# Designing a minibinder against a DUF3168 domain-containing protein

Our target is a DUF3168 domain-containing protein from unclassified Gemmatimonadota.

Target sequence: MFTVWSRKDVSHFSGVLPTAVDSVWRIVPIAFQSLHFPGAPSVYPDERVYLTPYLKIEQRLYEGEPNSLYLNCGFTSVGEPAADVYRVTFAMIARLLPHSAGGTEVDIVVDGTAQNMVERQAPVRCTGTGKLETAVFQILQDSLRVHH

Starting binder: SELENIIDKKLHYINANIIFAEGDDNPDIRKLAAKLRKKYEKTKALFSKVYEDEDIDYTDEELEAHLEDLLESFEKLKKDFKKFRKEVKALQ

Folding the sequences together gives this model.
Amino acid sequence: MFTVWSRKDVSHFSGVLPTAVDSVWRIVPIAFQSLHFPGAPSVYPDERVYLTPYLKIEQRLYEGEPNSLYLNCGFTSVGEPAADVYRVTFAMIARLLPHSAGGTEVDIVVDGTAQNMVERQAPVRCTGTGKLETAVFQILQDSLRVHH
Amino acid sequence: SELENIIDKKLHYINANIIFAEGDDNPDIRKLAAKLRKKYEKTKALFSKVYEDEDIDYTDEELEAHLEDLLESFEKLKKDFKKFRKEVKALQ
């Protein structure tokens, strides 16, 4: 098993799939669509990068779950997770790099901002908690097992 | 508008490159990313002022001046981004 999923830093996660880059490349948009991200990603094939459109969260990203389960945007002045209170906008970014033995390193990043719409303040930066990044990676992994 | 879409797409791509560099194991690359991030944030704020700030009713002259500031900042950012990519490649 060549697959390793780990956190490189607070801003993105990285893992290895045993599958060739071109095969992984073709299924990344399916993973984003499976997570219900609207719109087609921007595609940079020479760099092997996908960028989703920025998504504005109207209420919750997923019904029944707080946004702070998926996004770290810090805390309000009264200690609430900002992701659950402020207006959040985020995108997902995927980069594929060749890995040894014909595999693929997959870098997945969630990037966003949260802004207090009641008190006009500078937006704060958001990062992923790892749950969305892991979900993307798991979908890629599952899809490659089924499709061989 | 077409110009808005062109700038927005390029800013998004530049930001993605900054984010990947911010996570690099090489501290020299992280330093380059931090420097470029400052320039990116300046241009992004100008972009938002021109295209996303719906609550301010600018005169035509004010809007033209803000657009000029955005375009100047954007051209500088693109030059800095090209230099950034060369420097990162040299450090890898």

Every structure and binding effect we discuss is computed, and none has been measured.

## 1. Ile56Val

Following Ile56Val in the binder, predicted binding is essentially unaltered from the reference, our best design so far. In this loop, isoleucine has no steady contact, whereas valine rests against target Arg120. Meanwhile, binder Asp55 loses its salt bridge to that arginine, and binder Phe20 leaves target Val109. The changes may cancel, and we keep the starting design.

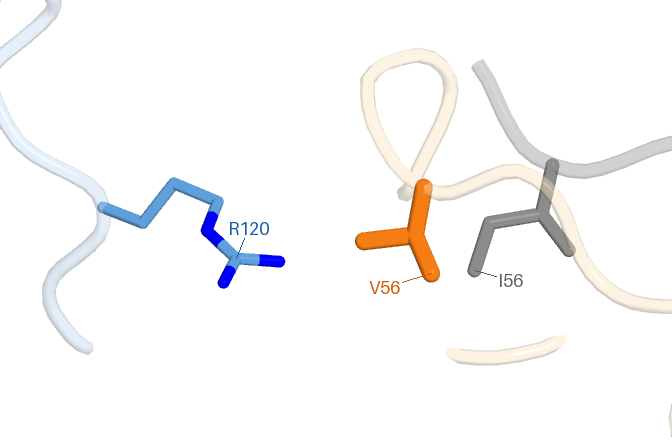
Ile56Val beside target Arg120, with the old side chain gray, the new one orange and the target's residues blue. Only one of the repeated predictions is pictured each time, with dashes for its possible hydrogen bonds; only those that persist from model to model count as bonds in the text.

## 2. Asp28Lys + Ala34Gln + Lys83Glu

Asp28Lys + Ala34Gln + Lys83Glu is, by prediction, probably indistinguishable from the reference. These positions in helices 2 and 3 make no lasting target contact before or after, which may be why even charge reversals pass unnoticed. We set the mutant aside.

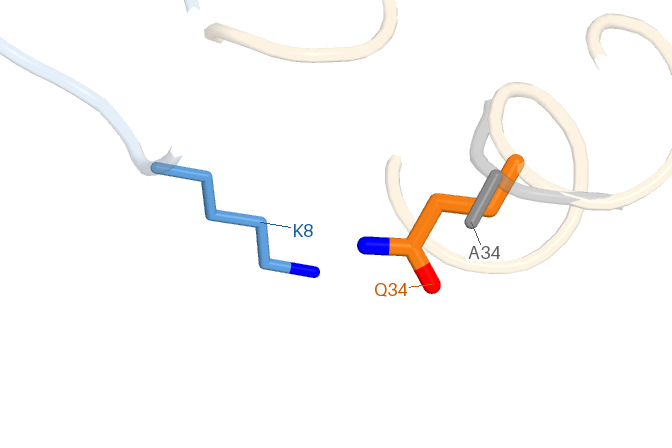
Ala34Gln with target Lys8.

## 3. Tyr13Val + Phe20Glu + Arg85Asp

The Tyr13Val + Phe20Glu + Arg85Asp mutant's predicted grip is far looser than before, and it cannot be placed reliably on the target. Consider what we give up. Binder Tyr13 lies against target Tyr44 and hydrogen-bonds to target Glu47, which also forms a salt bridge with binder Arg85. Binder Phe20 covers target Ile93, Arg95, Asp107 and Val109. Valine cannot make that hydrogen bond, aspartate would repel Glu47, and glutamate puts charge on a partly greasy patch. Any of these could be responsible.

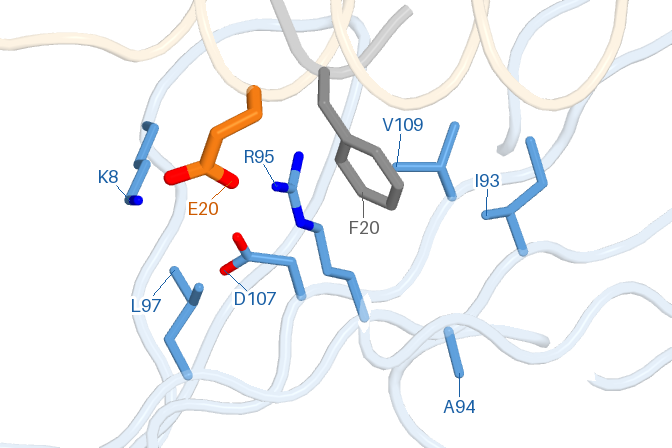
Phe20Glu amid target residues including Ile93, Arg95, Asp107 and Val109.

## 4. Asn15Arg + Phe20Trp + Glu22Asp

Following Asn15Arg + Phe20Trp + Glu22Asp, predicted binding is greatly reduced, again without a trustworthy pose. In the reference, binder Asn15 hydrogen-bonds to target Asp111, and binder Glu22 pairs with target Arg125. Arginine and tryptophan may crowd this face of helix 1, and aspartate may fall short, but we cannot separate their effects.

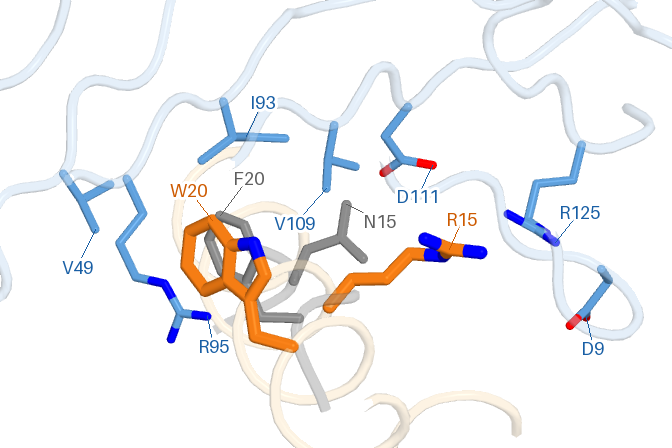
Phe20Trp and Asn15Arg, with target residues including Ile93, Arg95, Val109 and Asp111.

## 5. Asp55Asn

Asp55Asn probably binds much like the reference, the prediction says. Neutralizing this loop residue removes its salt bridge to target Arg120, and binder Ala16 loses touch with target Leu51. The bridge seems to be worth little, perhaps because water competes for it. The reference stays.

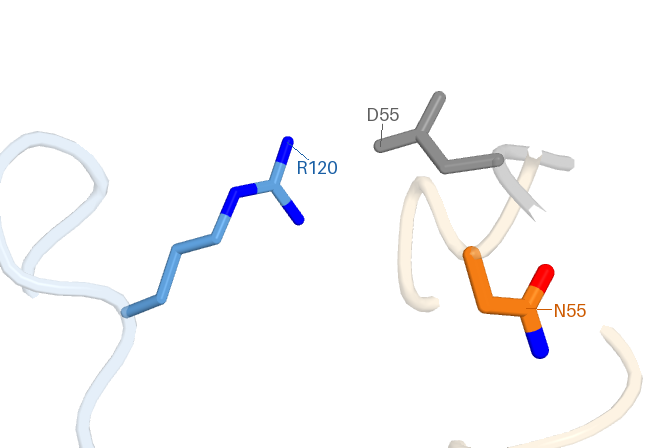
Asp55Asn beside target Arg120.

## 6. Ile7Leu

The Ile7Leu mutant's computed grip is about as tight as before. Neither isomer engages the target steadily from this early stretch of helix 1, so we keep isoleucine.

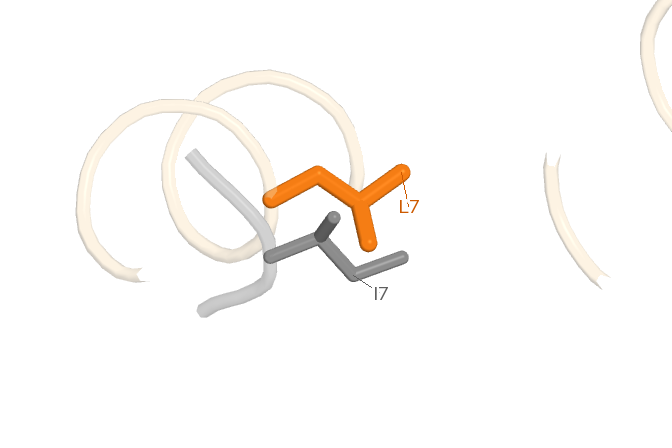
Ile7Leu, with no target residue close enough to draw.

## 7. Tyr13His

Following Tyr13His, predicted binding is greatly enhanced. Like tyrosine, histidine lies against target Tyr44 and hydrogen-bonds to target Glu47, but here it also packs against that glutamate. One helical turn away, binder Asn17 gains its own hydrogen bond to Glu47. The backbone of binder Asp55 bonds to target Arg120, while binder Glu22 loses its bridge to target Arg125. The smaller ring plausibly lets helix 1 settle better around Glu47. This becomes our reference.

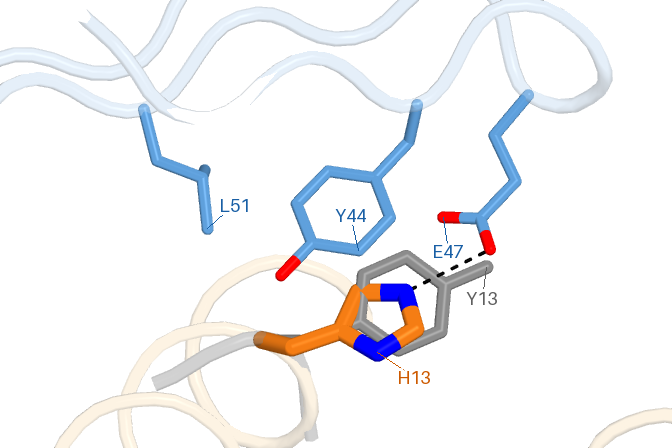
Tyr13His with target Tyr44, Glu47 and Leu51.

## 8. Ala16Gly

Ala16Gly is probably looser than the reference, by prediction. Alanine's methyl group sits on target Ile93, which glycine only grazes. A new salt bridge from binder Glu54 to target Arg120 does not compensate. We likely lose both hydrophobic contact and helix stability, so alanine stays.

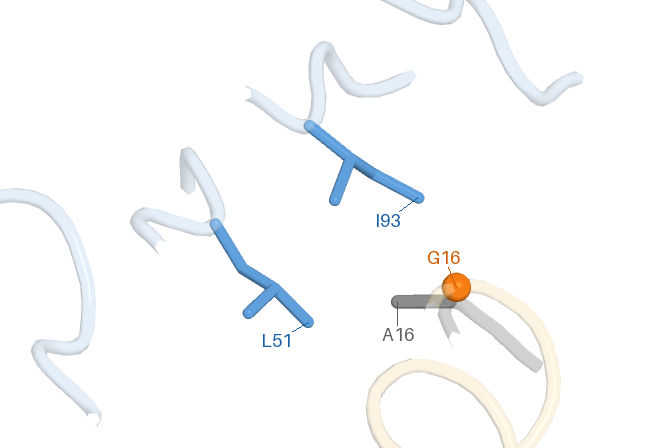
Ala16Gly with target Leu51 and Ile93.

## 9. Asp8Tyr + Ile19Gln + Gly23Tyr

The Asp8Tyr + Ile19Gln + Gly23Tyr mutant's predicted grip is looser than before. Yet look at helix 1. Binder Tyr8 leans on target Tyr54, and binder Tyr23 reaches target Arg7, Val10 and His12, where the old residues hardly made contact. Binder Gln19 retains isoleucine's contacts with target Val109 and Asp111 and adds a hydrogen bond to the target's Val110 backbone. Burying a polar amide may be costly, but the contacts alone do not explain the decline. We keep none of these mutations.

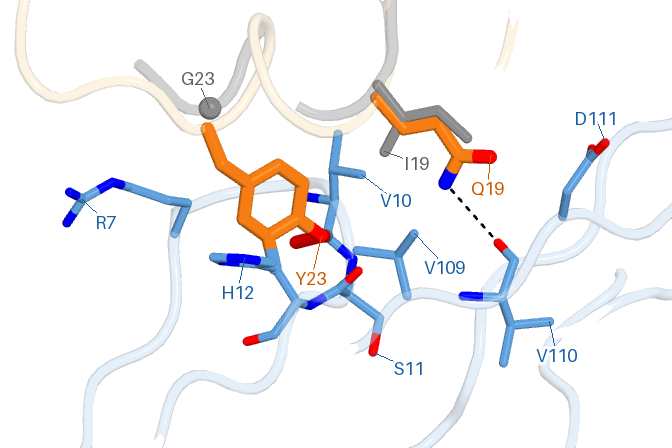
Ile19Gln and Gly23Tyr, with target residues including Arg7, Val10, His12, Val109 and Asp111.

## 10. Ala16Leu + Asn17Leu + Arg37Lys

Following Ala16Leu + Asn17Leu + Arg37Lys, predicted binding is reduced. Binder Leu16 reaches beyond target Ile93 to Tyr44 and Val49, but binder Leu17 cannot hydrogen-bond to target Glu47 as asparagine does. Binder Lys37, like arginine, leaves a positive charge near target Arg125. Binder His12 also loses its hydrogen bonds to target Tyr54 and the Thr52 backbone. Added bulk may unseat the helix, though no single mutation can be blamed.

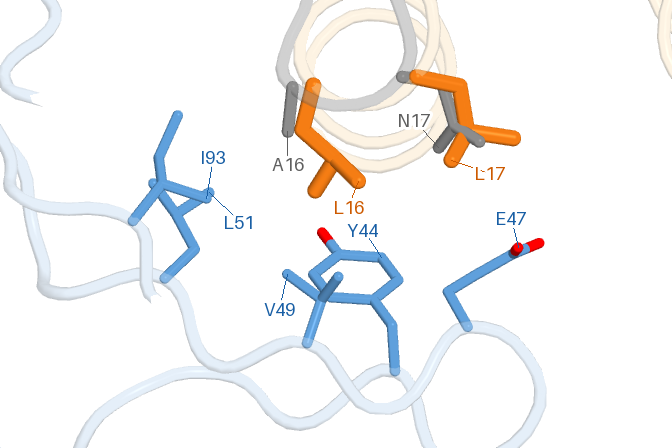
Ala16Leu and Asn17Leu with target Tyr44, Glu47, Val49, Leu51 and Ile93.

## 11. Asp55Gln

Asp55Gln is probably on a par with the reference in predicted binding. Glutamine gives up all of aspartate's contact with target Arg120, salt bridge and backbone hydrogen bond included. Again this loop looks dispensable for binding, and the reference stands.

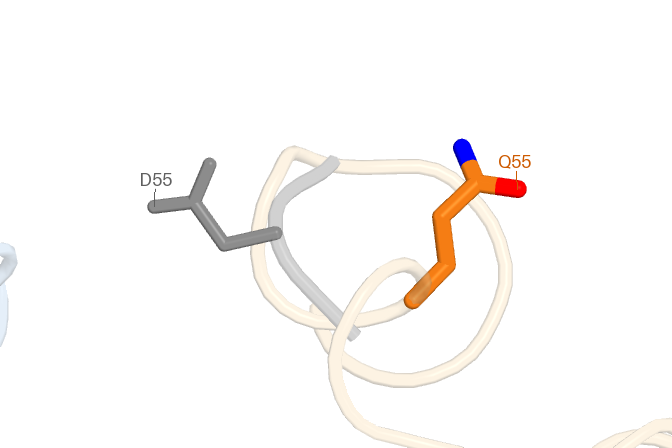
Asp55Gln, with the old binder laid onto the new pose and no target residue near enough to draw.

## 12. Arg85Asn

The Arg85Asn mutant's modelled grip is looser than before. From helix 3, arginine lies along target Glu47 and forms a salt bridge, while short, neutral asparagine makes no steady contact. Unlike the bridge from binder position 55, this one appears to matter, so we keep it.

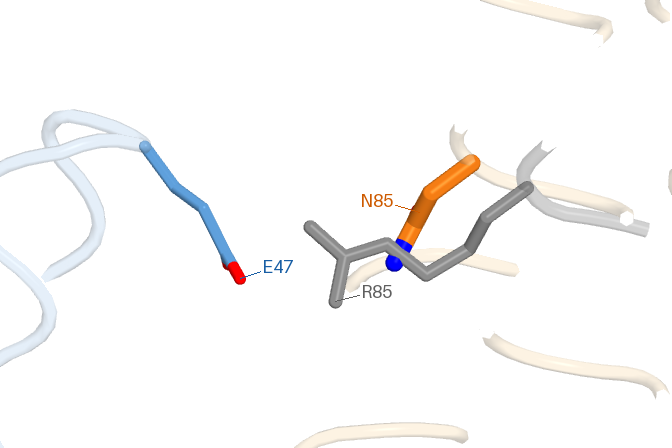
Arg85Asn with target Glu47.

## 13. Phe20His + Glu22Leu + Arg37Gln

Following Phe20His + Glu22Leu + Arg37Gln, predicted binding is greatly reduced, and the binder docks differently. Binder His20 leaves target Ile93 and Arg95 to hydrogen-bond with Asp111 and Arg125. Binder Leu22 meets target Glu47 and Val49, and binder Gln37 bonds to target Arg95. These new contacts belong to a less favored arrangement, and we cannot tell which mutation drives the move.

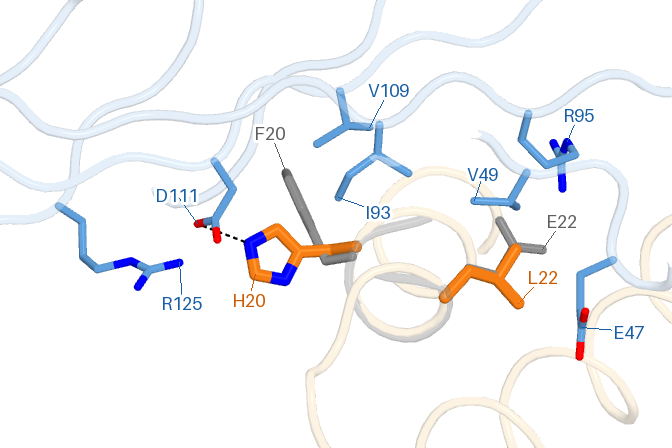
Phe20His and Glu22Leu, with the old binder laid onto the new pose, among target residues including Glu47, Val49, Asp111 and Arg125.

## 14. Ala45Ser

Ala45Ser is probably no different from the reference, computationally. Neither residue at this helix 2 position holds a target contact, so the hydroxyl has little to offer. Alanine remains.

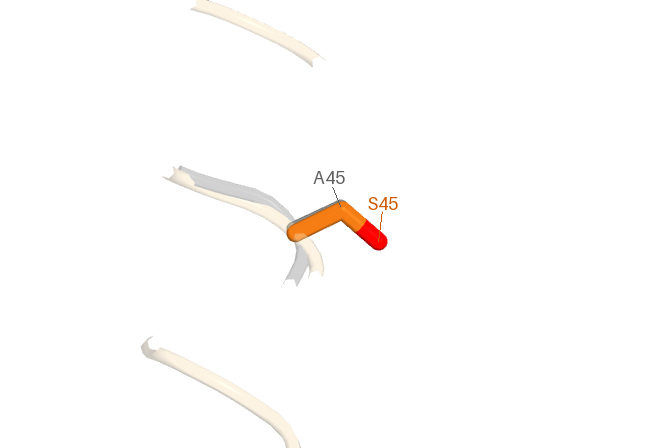
Ala45Ser, with no target residue within drawing distance.

## 15. Phe20Leu

The Phe20Leu mutant's predicted grip is tighter than before. Leucine keeps phenylalanine's contacts with target Ile93 and Arg95 but gives up Asp107 and Val109. Binder Ile19 now reaches target Ile93, while binder His12 leaves it. A smaller hydrophobic side chain may let the helix fit more snugly against the target's strands. This is our new reference.

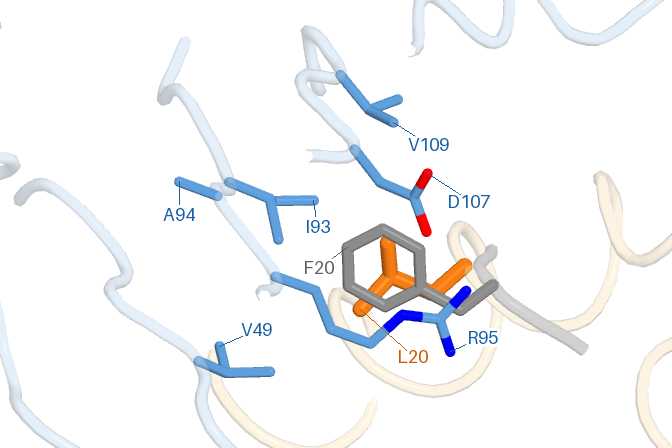
Phe20Leu with target residues including Val49, Ile93, Arg95, Asp107 and Val109.

## 16. His13Tyr

Following His13Tyr, predicted binding is greatly reduced. Tyrosine still touches target Tyr44 and hydrogen-bonds to target Glu47, but the packing against Glu47 goes, as does the hydrogen bond from binder Asn17. This mirrors mutant 7, and we keep histidine.

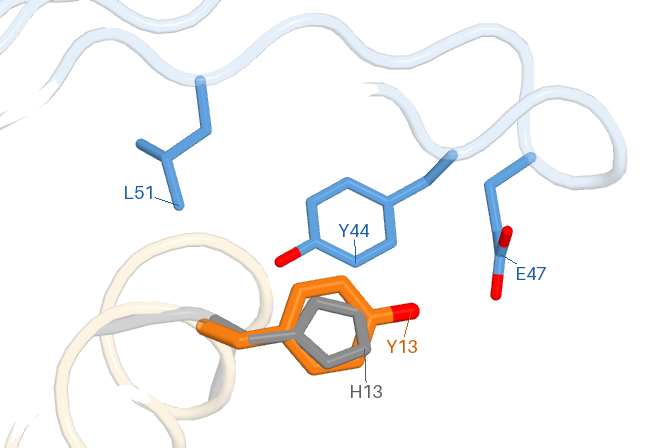
His13Tyr with target Tyr44, Glu47 and Leu51.

## 17. His12Glu + Lys44Tyr + Arg85Lys

His12Glu + Lys44Tyr + Arg85Lys is probably tighter than the reference, according to the prediction. Binder Glu12 stays against target Tyr54 but lacks histidine's hydrogen bonds and its contact with target Leu51. Binder position 44 remains out of contact, and binder Lys85 preserves the bridge to target Glu47. Elsewhere, binder Leu20 gains target Val49, binder Asp24 forms a salt bridge with target Arg95, and binder Asn17 trades its Glu47 hydrogen bond for packing. The helix may be better seated, but we cannot credit any one mutation. All three carry forward into the new reference.

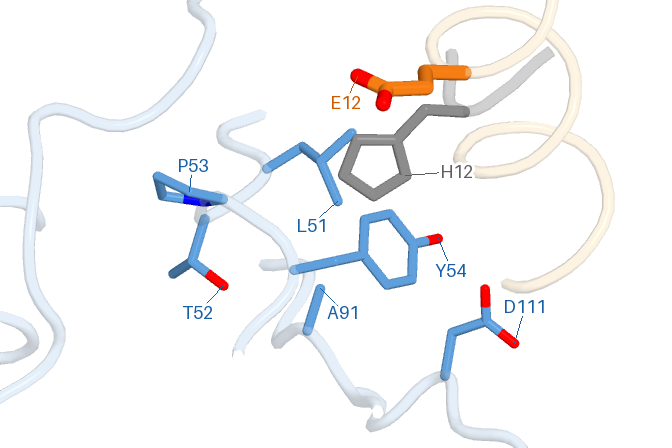
His12Glu with target residues including Leu51, Thr52 and Tyr54.

## 18. His13Tyr

In this background, the His13Tyr mutant's predicted grip is far looser than before. Tyrosine matches histidine's contacts with target Tyr44 and Glu47 and even adds packing on Glu47, so that packing cannot explain the preference. Binder Asn17, however, again loses its contact with Glu47. We infer that the larger ring interferes with its neighbor's approach, and histidine stays.

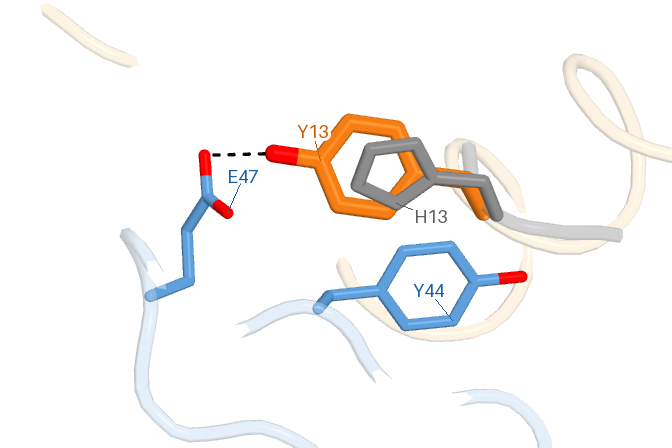
His13Tyr with target Tyr44 and Glu47.

## 19. Ala16His

Following Ala16His, predicted binding is greatly reduced. Where alanine touches target Ile93, histidine also reaches Tyr44 and Val49 and hydrogen-bonds to Glu47. But the pose shifts: binder Leu20 leaves target Val49, and binder Asp24 loses its bridge to target Arg95. The ring seems too large for this spot, so the reference stands.

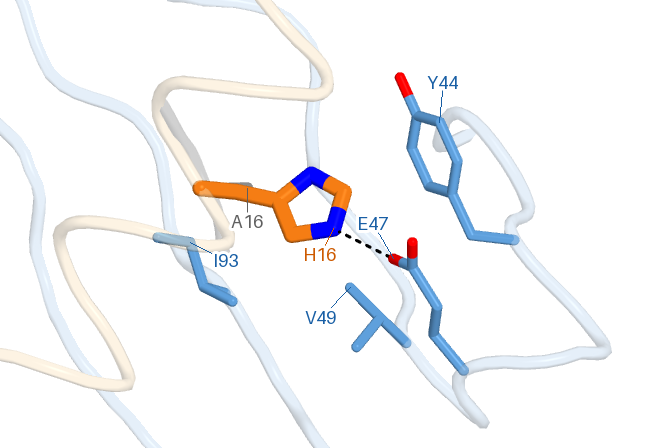
Ala16His with target Tyr44, Glu47, Val49 and Ile93.

## What this target wants

Our best design is mutant 17, carrying His12Glu + Tyr13His + Phe20Leu + Lys44Tyr + Arg85Lys. It has a confidently modelled interface and is predicted to bind far better than the start.

Final binder: SELENIIDKKLEHINANIILAEGDDNPDIRKLAAKLRKKYEKTYALFSKVYEDEDIDYTDEELEAHLEDLLESFEKLKKDFKKFKKEVKALQ

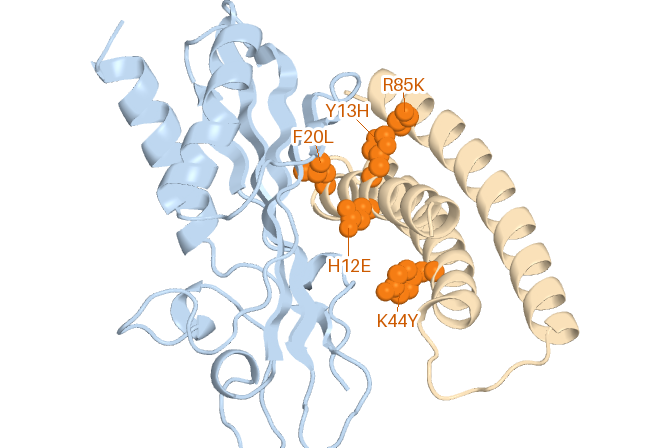
The final complex, target pale blue and binder pale orange, with side chains that differ from the start as orange spheres.

The predictions favor a binder whose first helix lays modest hydrophobic side chains around target Ile93. That means alanine at position 16, where both glycine and histidine do worse, and leucine over phenylalanine at 20. Binder Ile19 extends this patch to target Val109. Binder Asn15 bonds to target Asp111, and binder Asp24 pairs with target Arg95, though these three are never tested alone.

Around target Glu47, the predictions strongly favor histidine over tyrosine at binder position 13, with Asn17 alongside and a long, positive side chain, arginine or lysine, at 85. The binder loop facing target Arg120 and the positions out of contact make little difference.

What the predictions suggest avoiding is bulk at binder position 16, loss of the charge at 85 and, less certainly because they come only in combinations, polar or oversized residues at 19 and 20. Here, added contacts repeatedly accompany weaker predicted binding, and a close fit seems to matter more.